The site to be covered on this target, a PTS sugar transporter subunit IIA from Lactobacillales, is largely greasy. Leucine, phenylalanine and methionine side chains from helices, strands and loops lie among a few polar groups, so a nanobody has to fit an uneven hydrophobic surface without stranding polar atoms away from water. Every structure and binding outcome here is a computer prediction, not a measurement.

Target sequence: MNLKQAFIENDSIRLGLSADTWQEAVQLAVQPLIDSGAVTSAYYDAIIASTEKYGPYYVLMPGMAMPHAEEGRGVTRNAFALVTLTKAVTFSAGKEVSFLLTLAATDPSIHTTVAIP

Starting nanobody: QVQLQESGGGLVQPGGSLRLSCAASGLTYDILIMGWFRQAPGKEREFVAMIIEVVDRTDYADSVKGRFTISRDNGKNTVYLQMDSLKPEDTAVYYCAALLLELDGTVPTGVKFSWGQGTQVTVSS

Computed backbone of the complex, before any changes:
């Protein structure tokens, strides 16, 4: 069983954080991966740009976002980070988010395996 | 295929209690997160509670804090939602959800999010 070890290796769980804007929430969600070297700040920039162009496509269900960018810009290795917020933050279209799982993949196929009913 | 089976829903009076269960089966991935969401008629599905298996931490929507408790059964892939001090606004279909990771060694290679079919909770006089 390697799930716990994967998170330990990335130091990639942050709970009870605060953000006032969706951009701050995304920064908080990406930061553990920047800190561990799995991504650079270019990945954050890519997620922001993609959100501005297409809307928050990664808000897949109420309360939860899975920030990612399709092209893997700034991604050094596959990694995940989990962030929770003490208060929900409003994304566009009135979508509230308090729980963020950041996905980083060198191959975009990881993003296509997410299934939402 | 991963399957999530909810149970324990029903009709209860305001101020009453219910305990929901969700059993996960068919697991070929590791479960990162299990949780509960709910959907009232005409509304979007909303987050209720979650448990993060890897760090044994829980989180709750503000509207249920202090009234609902999520827990898990050691050695089983089952989570519970204890719902106390129920109010009419808690009436909804409650869905179990799981976020699963596929790993190659310690490296994530896939993610899957799965829903149960839901169990009805009705709080009414």
């Amino acid at each position: 069983m390697n799930l716990k070890q994967a998170f330990i290796e990335n130091d990639s769980i942050r709970l009870g954080l605060s953000a006032d804007t969706w951009q701050e929430a995304v920064q908080l969600a990406v930061q553990p991966l920047i800190d561990s070297g799995a991504v650079t700040s270019a990945y954050y920039d890519a997620i922001i740009a993609s959100t501005e162009k297409y809307g928050p496509y990664y808000v897949l269900m109420p309360g939860m976002a899975m920030p990612h960018a399709e092209e893997g810009r700034g991604v050094t290795r596959n990694a995940f980070a989990l962030v929770t917020l003490t208060k929900a933050v409003t994304f566009s279209a009135g979508k509230e988010v308090s729980f963020l799982l950041t996905l980083a993949a060198t191959d975009p196929s990881i993003h296509t395996t997410v299934a939402i009913p | 295929q991963v399957q999530l089976q909810e149970s324990g829903g029903g009709l209860v009076q305001p101020g009453g209690s219910l305990r929901l269960s969700c059993a996960a089966s068919g697991l070929t991935y590791d479960i990162l997160i299990m949780g509960w969401f709910r959907q009232a008629p005409g509304k979007e599905r909303e987050f209720v509670a979650m448990i993060i298996e890897v760090v044994d931490r829980t989180d709750y929507a503000d509207s249920v804090k202090g009234r609902f408790t999520i827990s898990r059964d050691n050695g089983k892939n089952t989570v519970y939602l204890q719902m106390d001090s129920l109010k009419p606004e808690d009436t909804a279909v409650y869905y179990c959800a799981a976020l699963l990771l596929e790993l190659d060694g310690t490296v994530p290679t896939g993610v899957k999010f799965s829903w149960g079919q839901g169990t009805q909770v009705t709080v009414s006089s």

Numbering is sequential along each chain, not by an antibody scheme. All mutations are in the nanobody, and each mutant is built on, and compared with, the running best.

## Mutant 1: L32F+I52H

In CDR1, L32 rests against target L3 and F7, while I52 in CDR2 touches target L82. With both replaced, predicted binding is stronger, and this mutant becomes the running best.

F32 keeps the old contacts and also reaches target L82, F99 and L101. H52 moves to target F99, and binder V54 and R57 gain contacts too. The larger ring at 32 plausibly bridges the helix and strand residues, though the two mutations share the credit.

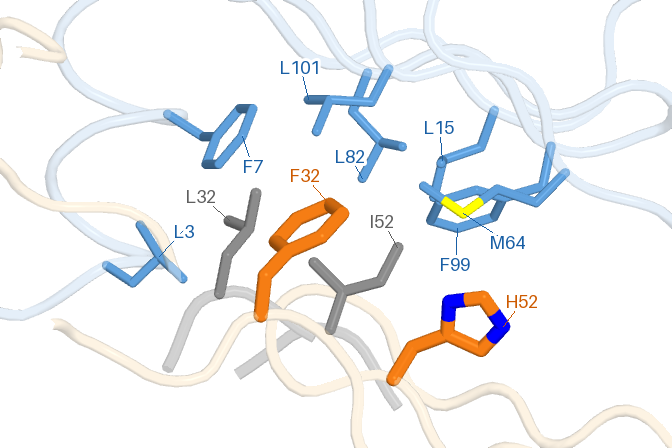
L32F+I52H near target L3, F7, L82, F99 and L101, with old side chains gray, new ones orange and target residues blue. Throughout, dashed lines are the polar contacts of just the one model drawn; only those that persist from model to model count as bonds in the text.

## Mutant 2: F32N+L103R

F32 sits in that hydrophobic cluster, and binder L103 in CDR3 lies against target L3 and F80. Predicted binding is much weaker, with no reliable placement of the nanobody. An amide and a charge are both probably poor substitutes on such a nonpolar surface, but their effects cannot be separated.

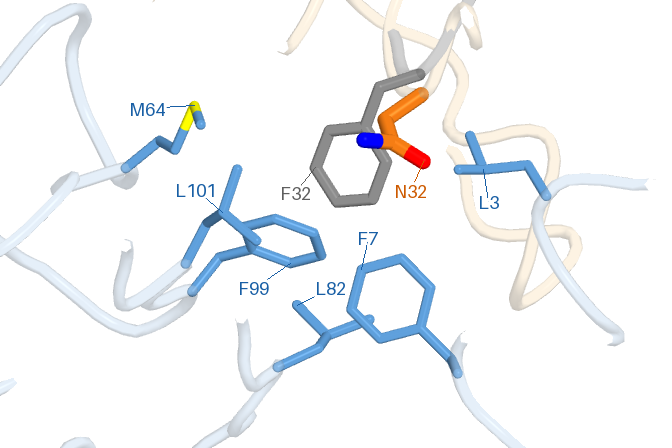
F32N laid onto the earlier pose, with target L3, F7, L82, F99 and L101.

## Mutant 3: R57Y+P108I

R57 in CDR2 hydrogen-bonds to target S98 and leans on F99. P108 in CDR3 lies against target N78, A79, F80 and L103, with a backbone hydrogen bond to N78. The pair is expected to reduce affinity sharply, and no trustworthy pose emerges. Losing proline's rigidity may unsettle CDR3, while tyrosine may disturb a separate contact.

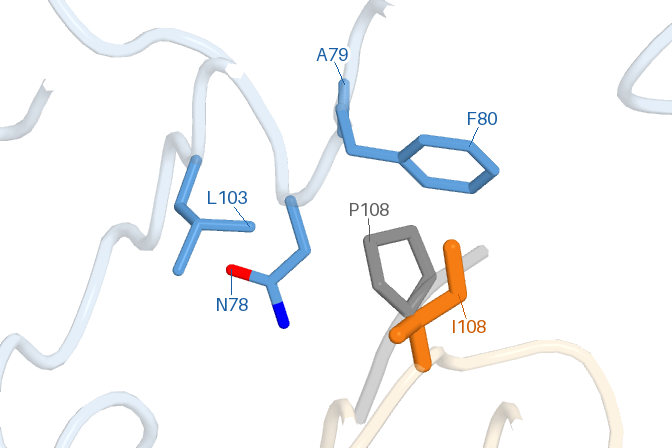
P108I with target N78, A79, F80 and L103.

## Mutant 4: G105D+K112L

These CDR3 residues only graze the target, G105 at M1 and K112 at T113. Predicted binding is far weaker, and the complex cannot be modelled with confidence. Such light contacts do not explain the loss; perhaps the loop's shape depends on glycine's flexibility or an exposed lysine.

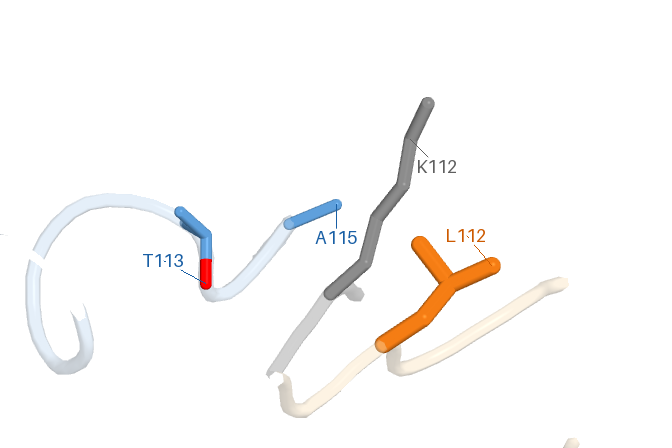
K112L with target T113 and A115.

## Mutant 5: F32L+R57Y

This mutant replaces both the ring spanning the hydrophobic cluster and the arginine bonded to target S98. Predicted binding is much weaker.

L32 holds target L3, F7 and L101 but not L82 or F99. Y57 shifts to target T84, giving up S98 and F99. Both positions thus let go of target F99, which may contribute to the size of the drop.

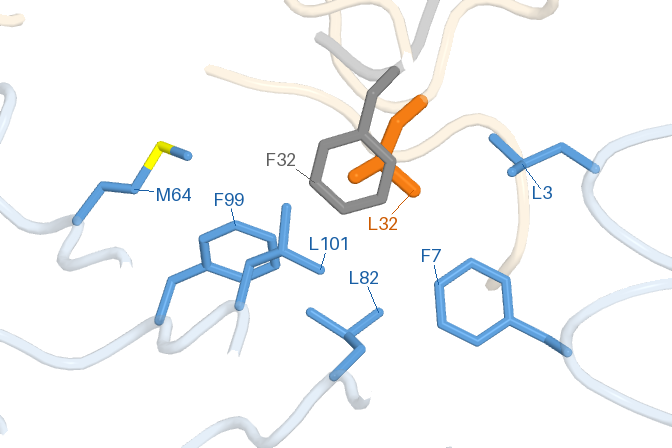
F32L with target L3, F7, L82, F99 and L101.

## Mutant 6: F32L+P108G

The same F32 replacement is paired with removal of the proline lying along target N78 to F80. The combination is expected to reduce affinity.

L32 touches only target F7 and L101, and G108 just brushes target F80, without the hydrogen bond to N78. Both side chains shrink, so lost packing is a likely cause, perhaps compounded by a floppier loop.

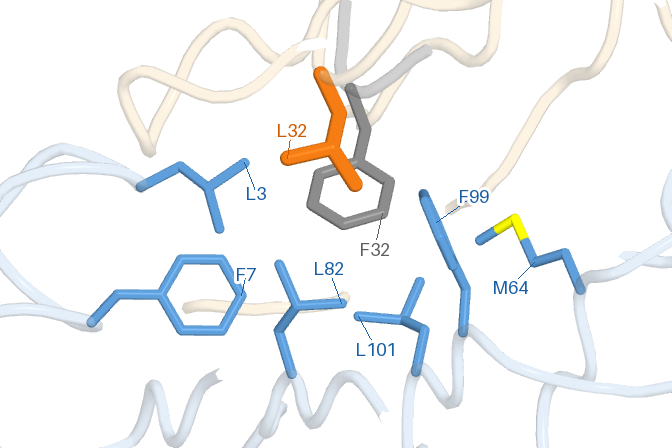
F32L among target L3, F7, L82, F99 and L101.

## Mutant 7: H52L+L103V

H52 contacts target F99, and binder L103 covers target L3 and F80. Predicted binding is weaker for this mutant.

The nanobody shifts: L52 meets target L82 instead, V103 hardly reaches target L3, and binder F32 loses target F99. Both new residues are hydrophobic, which suggests that reach and shape matter as well as greasiness.

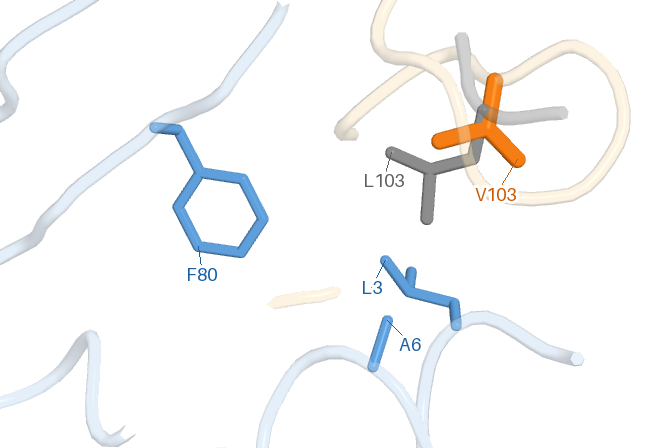
L103V with target L3, A6 and F80.

## Mutant 8: H52V+P108L

Here the histidine on target F99 and the proline bonded to target N78 both become aliphatic. The result is weaker predicted binding.

V52 makes only glancing contact with target I13 and L82. L108 finds target F80 and I110 but loses the backbone bond, and binder R57 loses its bond to target S98. The new packing apparently does not repay these losses.

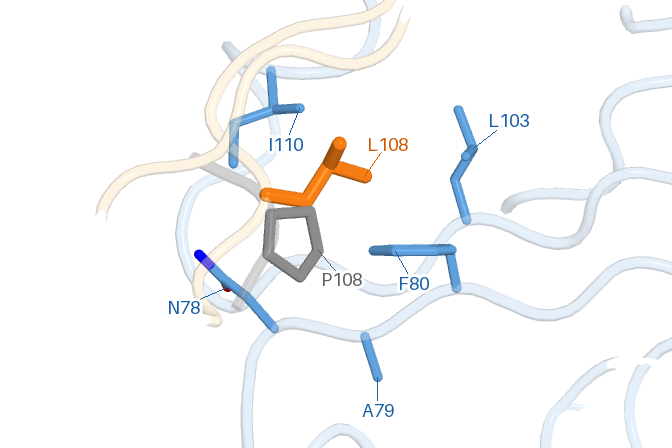
P108L with target N78, A79, F80, L103 and I110.

## Mutant 9: V54S+T109A

V54 in CDR2 nestles among target L3, K4, F7 and L82, whereas T109 in CDR3 merely skims target I110. Together the mutations are expected to reduce affinity greatly, and no dependable pose is found. V54S is the likelier cause, since it puts a small hydroxyl side chain into mostly nonpolar surroundings.

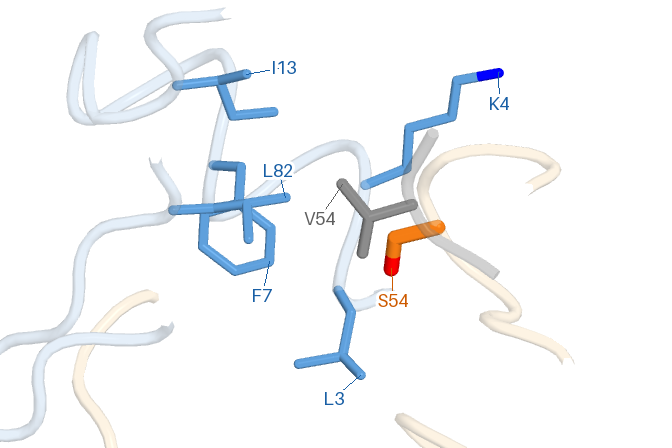
V54S with target L3, K4, F7, I13 and L82.

## Mutant 10: H52M+R57L

Both old residues touch target F99, and R57 also bonds to target S98. Predicted binding comes out weaker.

M52 reaches target L82 and F99, but L57 has little contact and no side-chain group for a hydrogen bond. Binder F32 also loses target F99. Making this part of CDR2 greasier seems to disturb the neighbouring fit.

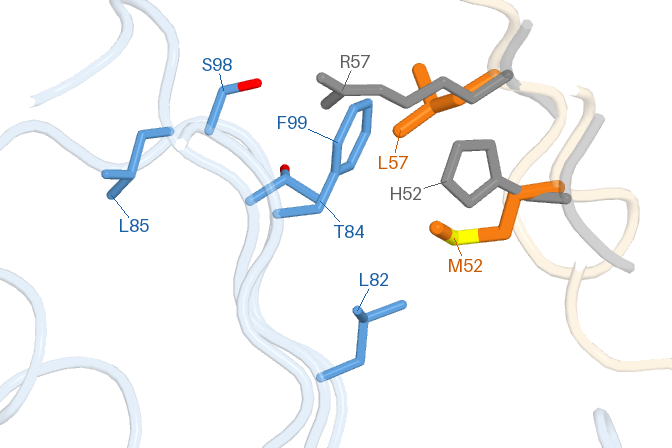
H52M+R57L with target L82, T84, S98 and F99.

## Mutant 11: T109A

T109, with its marginal contact to target I110, is now mutated alone. Predicted binding is essentially unchanged, and the running best stays.

A109 skims the same residue, so the threonine appears dispensable. That points to V54S as the main problem in mutant 9.

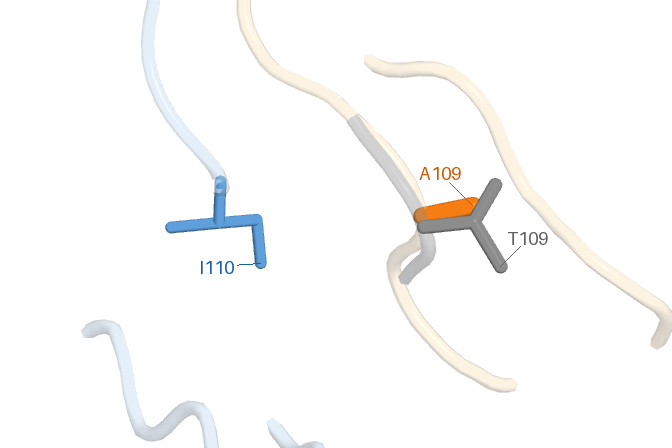
T109A with target I110.

## Mutant 12: H52V

Only the histidine against target F99 changes. On its own, this mutation is expected to reduce affinity.

V52 is barely in reach of target I13 and L82, while binder F32 loses target F99 and binder I33 loses target M64. Leucine and methionine at 52 also came with the loss of that F32 contact, so histidine's flat ring may help seat its neighbours.

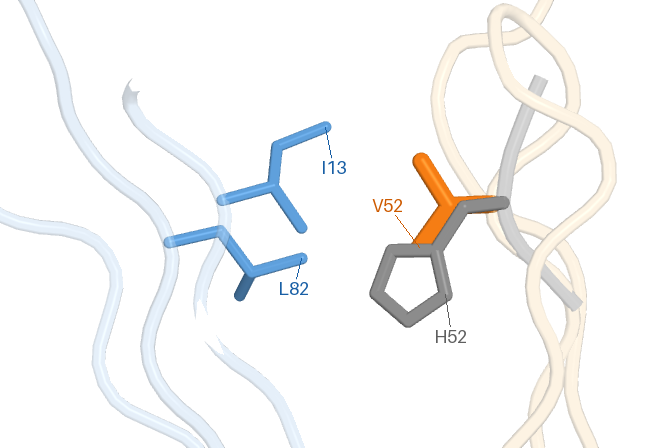
H52V with target I13 and L82, the old binder laid onto the new pose.

## Mutant 13: P108R

P108 supplies the backbone bond to target N78 and the packing around it. With arginine there, predicted binding is much weaker and no convincing pose remains.

A long, charged side chain probably fits this spot badly. Mutants carrying isoleucine, glycine or leucine here also lost ground, albeit with other mutations, so proline's compact, rigid shape may be what counts.

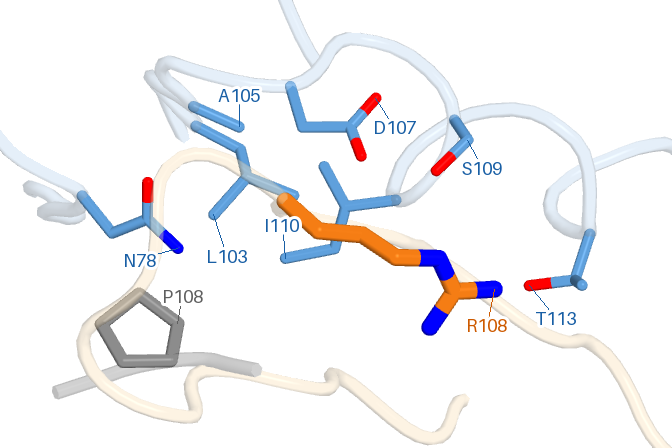
P108R laid onto the earlier pose, with target N78, L103, D107, I110 and T113.

## Mutant 14: I33P

I33 in CDR1 lies against target M64 and F99. Proline at this position is expected to reduce affinity.

P33 only grazes target F99, and binder V54 comes away from target L3, K4 and F7. Proline has less reach and restricts the backbone, which may displace the adjacent CDR2.

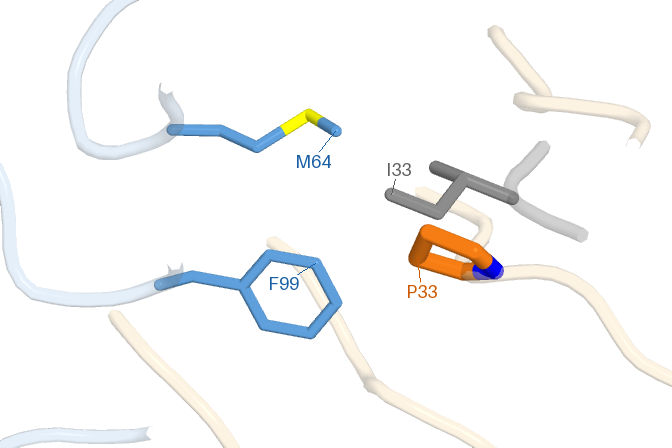
I33P with target M64 and F99.

## Mutant 15: R57Y+G105W

R57 engages target S98 and F99, while G105 scarcely meets target M1. With aromatics at both positions, predicted binding is weaker.

Y57 moves to target L15 and T84, and W105 contacts target N2, including a backbone hydrogen bond. Binder T106 trades its bond to target N10 for one to E9, and binder L103 loses target F80. The new contacts seem to come at the expense of established ones.

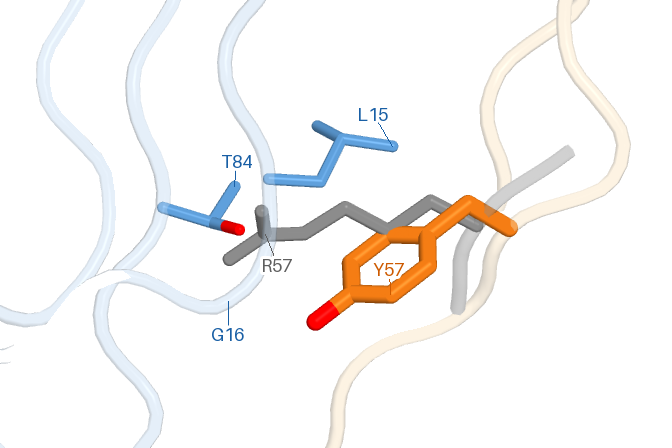
R57Y with target L15, G16 and T84, the old binder laid onto the new pose.

## Mutant 16: I33M+T109A

I33 touches target M64 and F99, and T109 sits at the fringe by target I110. The pair is expected to enhance affinity, and both mutations enter the running best.

M33 keeps target M64 and exchanges F99 for M61, while A109 stays peripheral. Since T109A alone made no real difference, the gain probably comes from methionine, whose long, flexible chain can settle against the target's methionines.

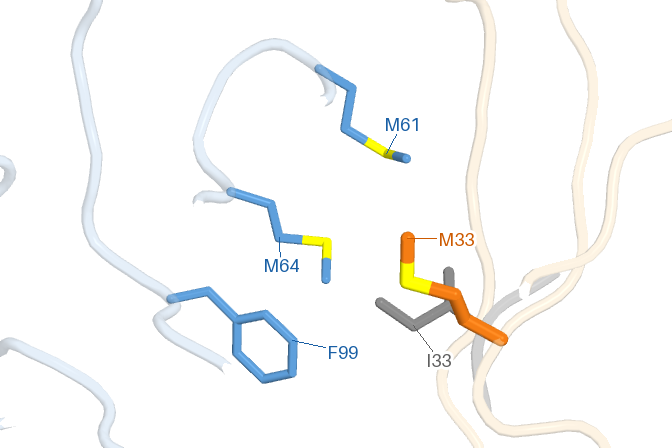
I33M with target M61, M64 and F99.

## Mutant 17: R57Y

R57, still bonded to target S98 and resting on F99, is replaced by itself. Predicted binding is weaker.

Y57 preserves both interactions, so the local contacts do not explain the result. Farther away, binder M50 loses target M61 and binder W115 loses target I116, which may reflect a subtle change in seating.

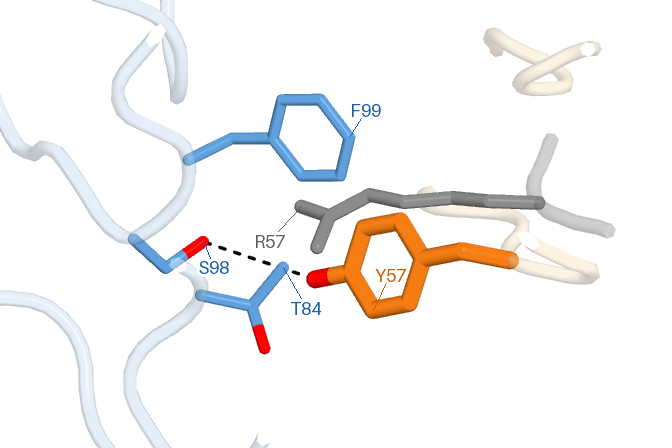
R57Y with target T84, S98 and F99.

## Mutant 18: L101F

Binder L101 in CDR3 contacts target L3, F7 and F80. Phenylalanine makes predicted binding stronger, and this mutant becomes the running best.

F101 retains target L3 and F80 and swaps F7 for target L101. Binder T106 and V111 add contacts with target E9 and I110, respectively. The broader ring likely fills the space over the strands more fully.

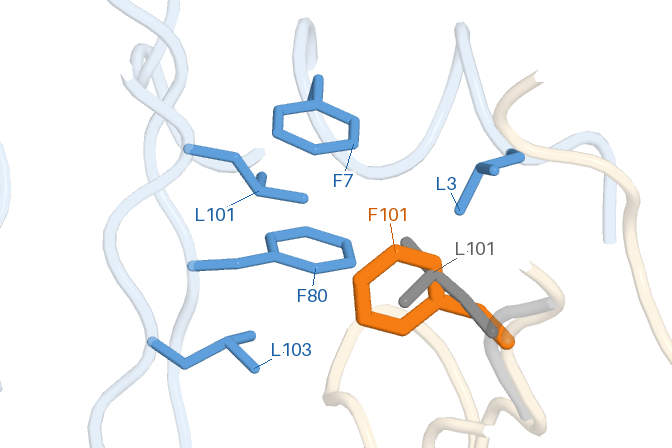
Binder L101F with target L3, F7, F80, L101 and L103.

## What this target wants from a binder

The best design overall carries L32F+I33M+I52H+L101F+T109A. Its predicted binding is much stronger than that of the start, although confidence in the modelled interface is only moderate.

Final nanobody: QVQLQESGGGLVQPGGSLRLSCAASGLTYDIFMMGWFRQAPGKEREFVAMIHEVVDRTDYADSVKGRFTISRDNGKNTVYLQMDSLKPEDTAVYYCAALLFELDGTVPAGVKFSWGQGTQVTVSS

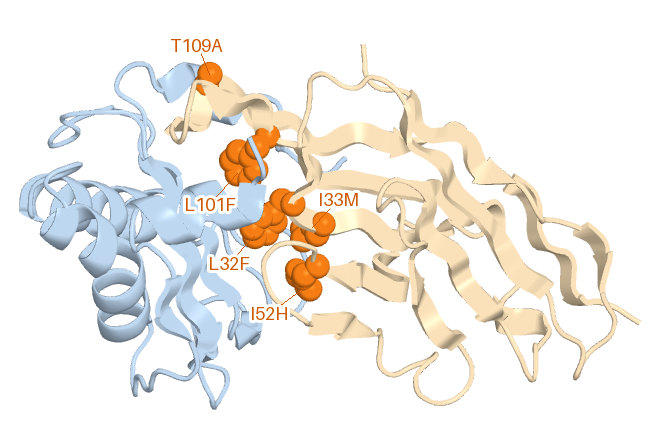
The final complex, with the target pale blue, the nanobody pale orange and side chains that differ from the start as orange spheres.

The predictions favor aromatic rings at binder positions 32 and 101 over the hydrophobic patch formed by target L3, F7, F80, L82, F99 and L101, flanked by binder V54 and L103. They favor a flexible methionine at 33 for target M61 and M64, and histidine at 52 and arginine at 57 beside target S98 and F99.

In CDR3, they favor keeping P108, with its backbone bond to target N78, while position 109 accepts threonine or alanine. Binder F37, F47, V111, F113 and W115 cover the region from target M61 and P62 to V114, I116 and P117, but were never mutated.

The predictions argue against polar or smaller residues in the hydrophobic patch, proline at 33, and greasy replacements at 52 and 57. They also counsel caution with lightly contacting loop residues such as G105 and K112, although the evidence there, as for several other positions, comes only from paired mutations.